The binder, a nanobody, covers a largely helical surface of the Tlr2469 protein from Thermosynechococcus, along with an adjoining loop. Arginines and polar side chains are plentiful there, with some hydrophobic spots among them. All structures and binding outcomes here are computed, and none has been measured.

Target sequence: MKQQQITALLLTATLSGAMAPLSFSAVVLAQATNSAPINIAELVRARNYARQAAERANGGLTRYRAEQSMHGPVRQAPYVRNADGSYTFRILGYRVSNGVPESLPSLETVATVAPDGRTTIDYNGPIRN

Starting nanobody: EVQLVESGGGVVQPGRSLRLSCAASGFTISSYEMSWVRQAPGKGLEWIGDIYPSGITIYNPSLKSLVTISRDDSTNTLYLQMNSLRAEDTAIYYCAKTEQEGRDDLFLWGKGTLVTVSS

The two are predicted to dock like this:
Amino acid sequence: MKQQQITALLLTATLSGAMAPLSFSAVVLAQATNSAPINIAELVRARNYARQAAERANGGLTRYRAEQSMHGPVRQAPYVRNADGSYTFRILGYRVSNGVPESLPSLETVATVAPDGRTTIDYNGPIRN
Amino acid sequence: EVQLVESGGGVVQPGRSLRLSCAASGFTISSYEMSWVRQAPGKGLEWIGDIYPSGITIYNPSLKSLVTISRDDSTNTLYLQMNSLRAEDTAIYYCAKTEQEGRDDLFLWGKGTLVTVSS
């Protein structure tokens, strides 16, 4: 089942298949399109765990909404893969009042998810610039 | 066997409405975050929305006024209602079971159902 998801993502993102004529500028991104297989299932799990940790840290879904990239396809999630195999996510978040997220993010959560799923909040508070 | 099967796609005229179904077996959908995503021809995957175990729904802001996600726990089925369809809504639509902390489950999605919006 995870292979089916990975296959679909790879097929839809087959920049290498359509890349040569139309994606010349993507040569500078060749590592992203032809990189060694990332364990997509592991990344999706890590992203979801990090988002859920941010939700808990900020009072739940009645008070918090993570940025859109922490939902749906994992490709645009704001992650860094660490040398120990963990993933660190910098998540921008919105305060929610009466079921309505504010129009601008005001919260930042940095969460690290180990390969075994253990999740650590490294920072939670106002957006840092 | 854990499985998700999308259905309800087909050819529809612009401006019409369509409801997609996602039948789940092998697990209880109300125990998980469930998602709808779509992929238009030649495009990447686009997130439509999620429904949480609590019943709270969240949506891609660009689609929020056009879609509604609901769930029927008695039939273990997830729904996507789409209104005022446009040609740009032509896509394969997928439902997905997301992993939830504290559950020993893997990310899973179905084979998709094709929606073609054409006059």

Numbering is sequential along each chain and follows no antibody scheme. Each design is made from the running best and compared with it.

## Design 1: Y52N

Y52N, in CDR2, gives what is predicted to be a far worse binder. The tyrosine hydrogen-bonds to target R51 and E55 and rests against E55 and L61. With asparagine, no reliable pose emerges, plausibly because it has neither the reach nor the packing surface of the ring. The start remains the running best.

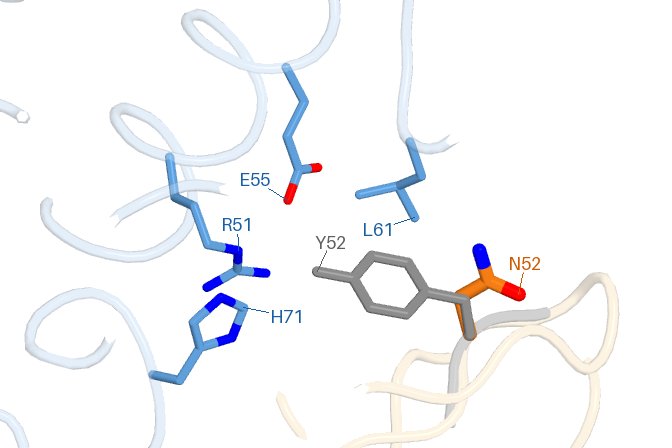
Y52N laid onto the earlier pose, with the old side chain in gray, the new one in orange, and target R51, E55, L61 and H71 in blue. In every panel, a dashed line is a polar contact in that particular model; a bond that most other predictions lack is treated as absent in the text.

## Design 2: Y52T and F107H

Per the model, Y52T with F107H probably lowers affinity sharply. Besides the tyrosine, this removes a CDR3 phenylalanine that lies against target Q5 and V44. The variant cannot be placed with confidence, and neither substitution can be blamed individually. Both are dropped.

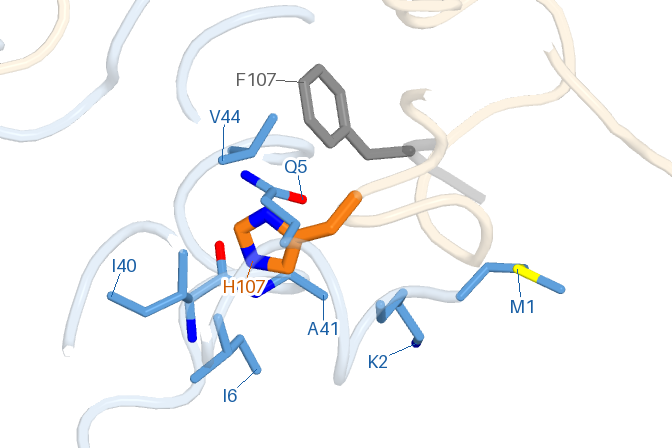
F107H laid onto the earlier pose, near target Q5, A41 and V44.

## Design 3: I29L and E101D

Predicted binding deteriorates after I29L and E101D. Binder I29, in CDR1, has no steady target contact. E101, in CDR3, forms a salt bridge with target R56, packs against Y49 and hydrogen-bonds through its backbone to Q52. Aspartate keeps the charge but is a carbon shorter, so it may reach R56 poorly. The new pose is uncertain, though, and I29L could contribute. Neither is kept.

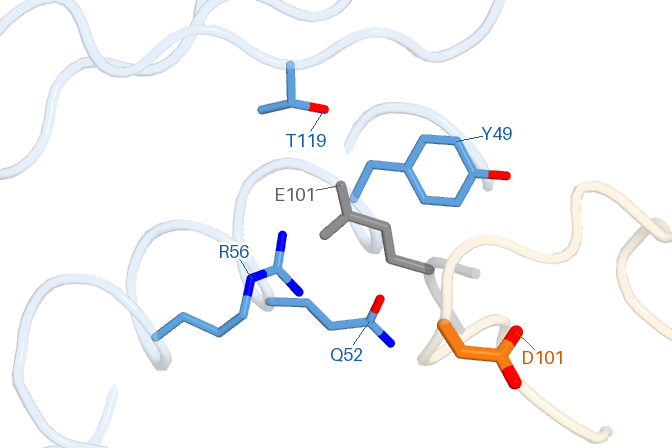
E101D with target Y49, Q52, R56 and T119.

## Design 4: E33F

The computed outcome of E33F is a large loss of binding. This CDR1 glutamate makes a salt bridge with target R51 and a hydrogen bond to Q52, although it also sits near the like charge of target E55. Phenylalanine yields no dependable pose and is rejected. Losing those polar bonds probably costs more than relieving the repulsion gains.

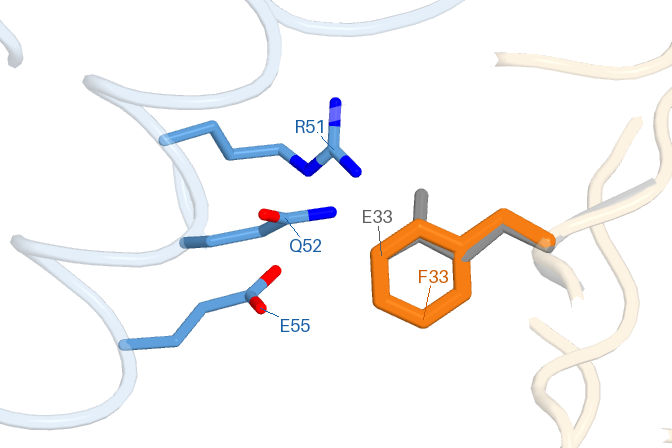
E33F laid onto the earlier pose, beside target R51, Q52 and E55.

## Design 5: L106F and F107E

L106F plus F107E, both in CDR3, is expected to make a better binder. Position 106 has no steady target contact before or after. Binder F107 leaned on target Q5 and V44, whereas E107 only grazes V44, and the pose shifts. These contacts do not explain the gain, and the credit cannot be divided. Both substitutions enter the running best.

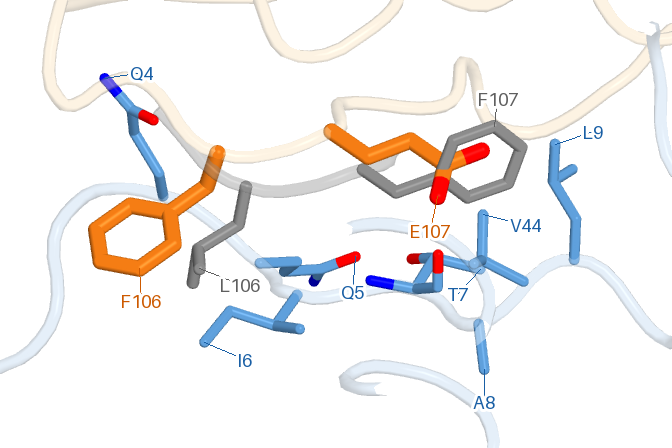
F107E and L106F with target Q4 through L9 and V44.

## Design 6: Y52W and F106Y

The model suggests that Y52W with F106Y greatly lowers affinity. Binder F106 has no steady contact to lose here, while tryptophan at 52 adds bulk and removes the hydroxyl beside target R51 and E55. That makes Y52W the likelier cause, but the pair does not isolate it and gives no trustworthy pose. The running best stands.

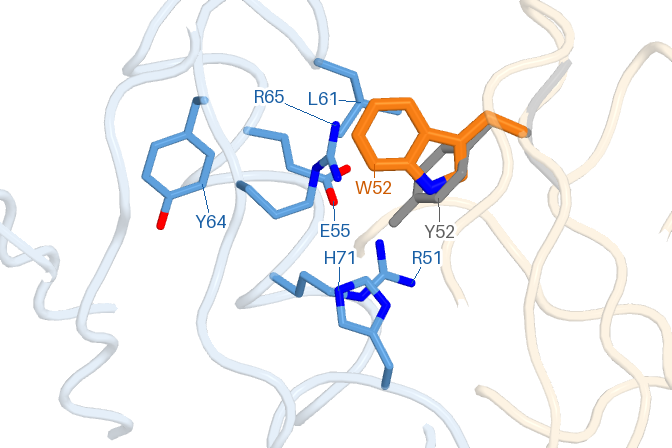
Y52W laid onto the earlier pose, among target R51, E55, L61, Y64, R65 and H71.

## Design 7: E99S

Modelled binding improves greatly after E99S, in CDR3. Serine does what glutamate did, packing against target R45 and hydrogen-bonding to N48 and, through its backbone, to Q52. The differences lie nearby: the pose shifts, binder Q100 and D104 gain backbone hydrogen bonds to target Y49, and D104 gains a salt bridge with target R45. A smaller polar side chain may let the loop settle against the helix. This becomes the running best.

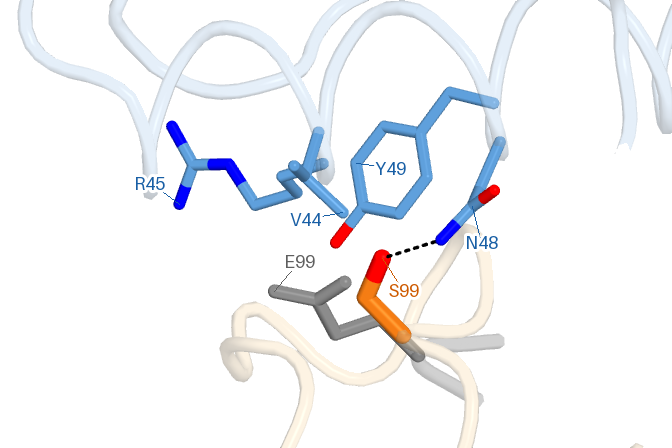
E99S with target V44, R45, N48 and Y49.

## Design 8: I58F and F106K

The predicted result of I58F and F106K is a large loss of binding. In CDR2, phenylalanine at 58 touches target R65 and H71 as isoleucine did. Binder F106, however, now rests on target A41, E42 and R45 in the running best, and lysine makes no steady contact there, perhaps repelled by R45.

In the shifted pose, binder V37 meets target P73, but Y52 stops packing against target E55, Q100 loses its bond to target Y49, and D104 loses its salt bridge. Either substitution could be responsible, and neither is kept.

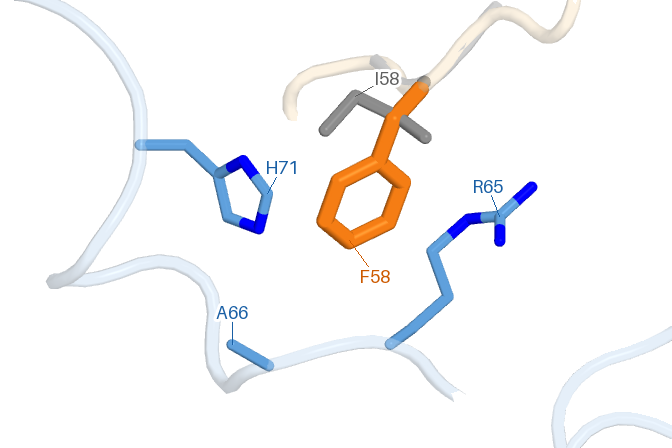
I58F with target R65, A66 and H71, the old binder laid onto the new pose.

## Design 9: E101T

E101T comes out as a far worse binder in the prediction. In the running best, this glutamate contacts target Y49, Q52 and R56 and also hydrogen-bonds to T119. Short, uncharged threonine merely brushes Y49. The pose moves, costing binder S99 its bond to target N48, and binder D104 its links to target R45 and Y49. The glutamate appears to anchor the whole loop, and it stays.

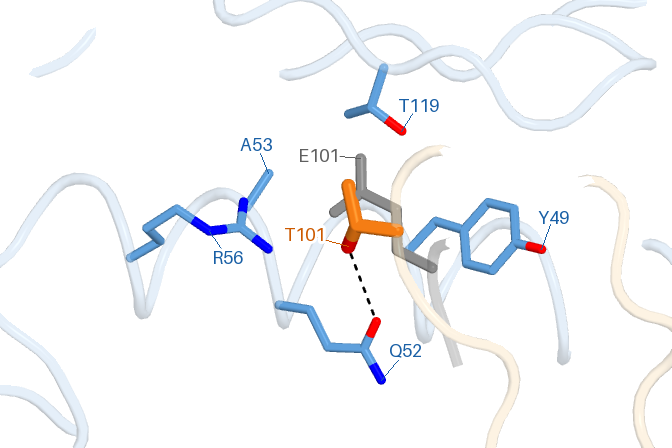
E101T with target Y49, Q52, A53, R56 and T119.

## Design 10: Y52T and S99K

According to the model, Y52T with S99K probably cuts affinity severely. Threonine is likely too short to replace the tyrosine's contacts, and lysine would bring a long, positive side chain next to target R45. With no reliable pose, both explanations remain inferences. The pair is discarded.

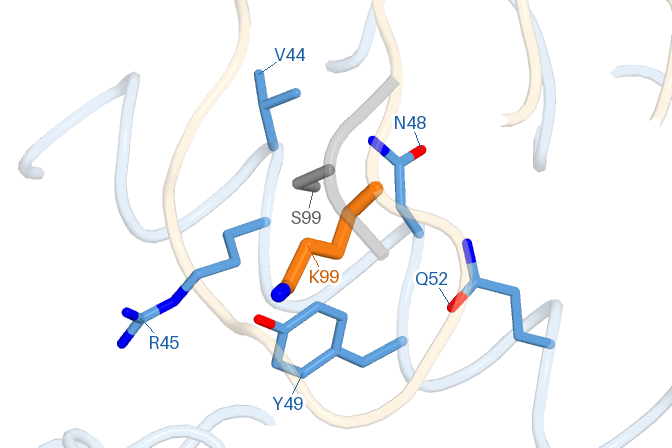
S99K laid onto the earlier pose, near target R45, N48, Y49 and Q52.

## Design 11: I58L and E101R

Computed binding deteriorates steeply after I58L and E101R. Leucine at 58 only skims target L61, R65 and H71. Arginine at 101 keeps the contacts with target Y49 and Q52 and bonds to the backbone of G117, but gives up R56 and T119.

As the pose shifts, binder D105 gains a hydrogen bond to target Y49, while binder Q100 and D104 lose theirs and the D104 salt bridge breaks. Reversing the charge beside target R56 is a plausible cause, though looser packing at 58 may add to it. Neither substitution carries forward.

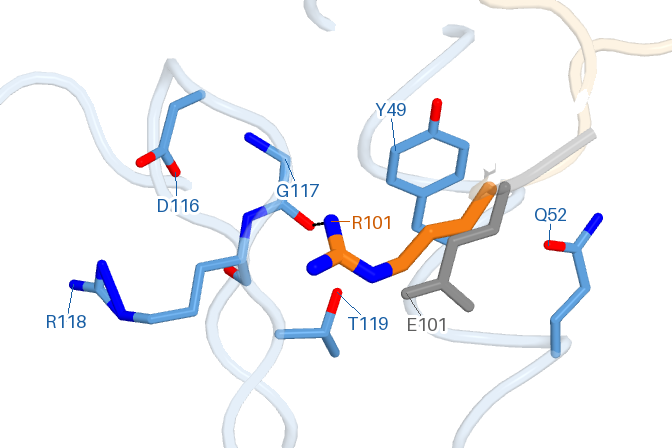
E101R with target Y49, Q52 and D116 through T119, the old binder laid onto the new pose.

## Design 12: S99G

The expected outcome of S99G is a large loss of binding. Glycine removes the side chain that sits by target R45 and N48, and no convincing pose is found. It may also make CDR3 too flexible. Small size alone seems insufficient, and serine stays.

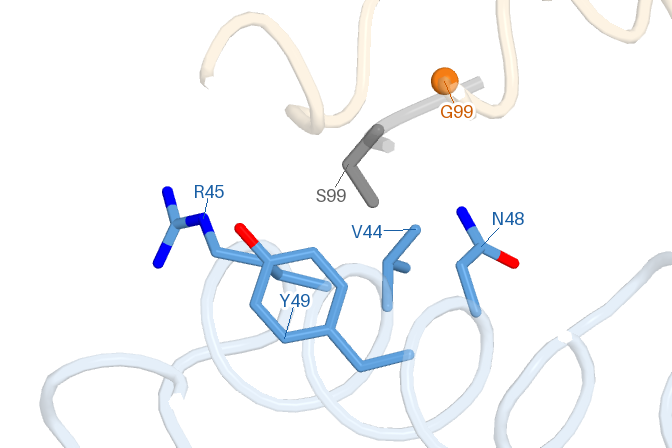
S99G with target V44, R45, N48 and Y49.

## Design 13: Y52L

Y52L is predicted to make a much poorer binder. Leucine could offer hydrophobic surface to target L61, but its side chain cannot hydrogen-bond to R51 or E55, and the complex is not placed reliably. Hydrophobicity by itself apparently cannot replace the tyrosine, which is retained.

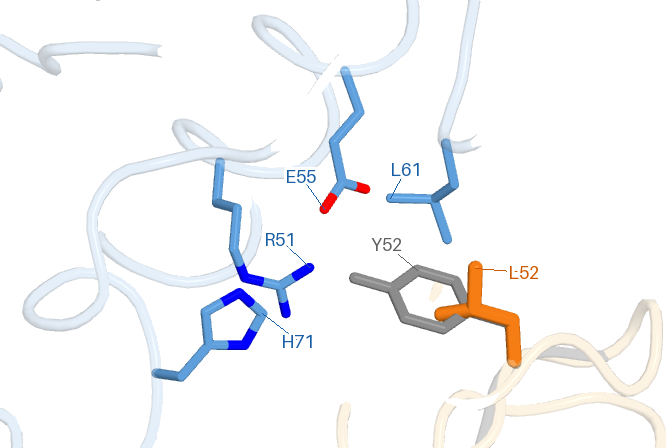
Y52L laid onto the earlier pose, beside target R51, E55, L61 and H71.

## Design 14: S99Y

Per the model, S99Y probably lowers affinity. Tyrosine lies against target V44 and R45 and makes backbone hydrogen bonds to N48 and Q52, but the pose shifts. Binder T98 leaves target N48, Q100 loses its bond to target Y49, and E101 loses its bond to target T119. The ring seems to fit at its neighbours' expense, so the running best is unchanged.

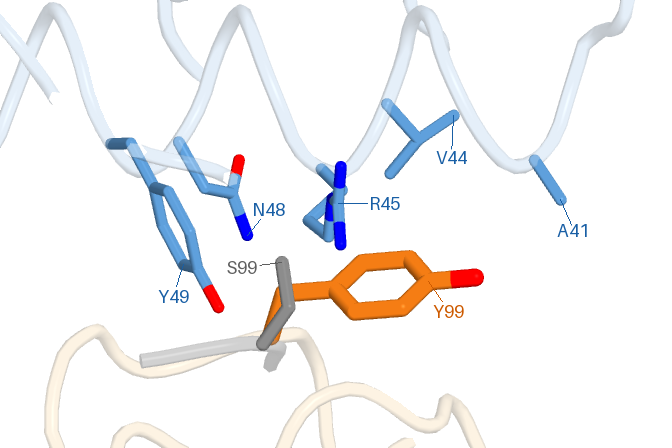
S99Y with target A41, V44, R45, N48 and Y49.

## Design 15: Y52W

Predicted binding falls sharply after Y52W alone. No dependable pose results, so tryptophan is damaging even without F106Y. Its larger ring presumably cannot reproduce the tyrosine's fit and hydrogen bonds at target R51, E55 and L61. It is not kept.

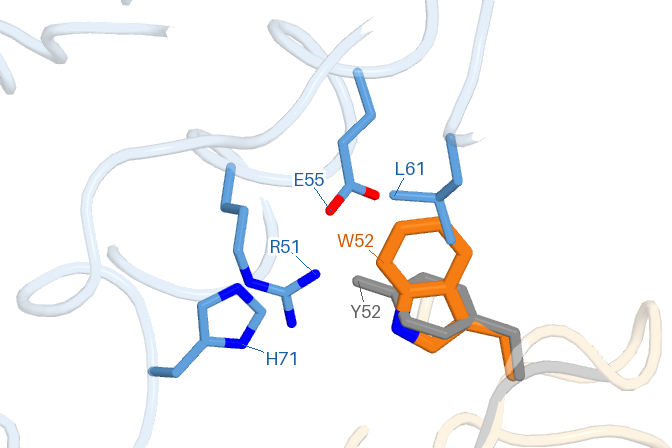
Y52W laid onto the earlier pose, with target R51, E55, L61 and H71.

## What the predictions favor

The best overall is design 7, which carries E99S, L106F and F107E. It has a confidently modelled interface and is predicted to bind far better than the start.

Final sequence: EVQLVESGGGVVQPGRSLRLSCAASGFTISSYEMSWVRQAPGKGLEWIGDIYPSGITIYNPSLKSLVTISRDDSTNTLYLQMNSLRAEDTAIYYCAKTSQEGRDDFELWGKGTLVTVSS

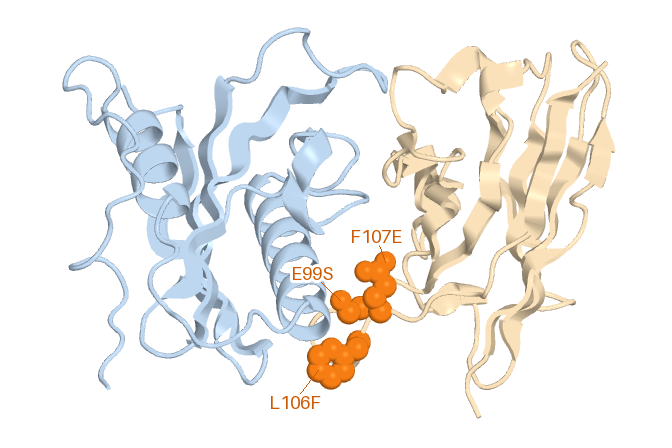
The whole final complex, with the target in pale blue, the binder in pale orange and the side chains that differ from the start as orange spheres.

The predictions favor acidic binder residues facing the target's arginines: E33 at R51, E101 at R56 and D104 at R45. At binder position 52 they favor tyrosine, which combines ring packing with hydrogen bonding, and every design replacing it fares far worse. At 99 they favor small, polar serine over glutamate, glycine or tyrosine.

Hydrophobic packing surrounds this polar centre, with binder W47 and L45 on the target's H71 to P73 loop, I56 on target L61, I58 on target R65 and H71, and F106 on target A41, E42 and R45. The preferences for I58, F106 and E107 are less certain, since those positions change only in paired substitutions.

On this evidence, avoid removing the acids at 33 and 101, replacing Y52, or putting glycine or a bulky side chain at 99. New positive charges in CDR3 also look unfavorable, although each comes with a second substitution.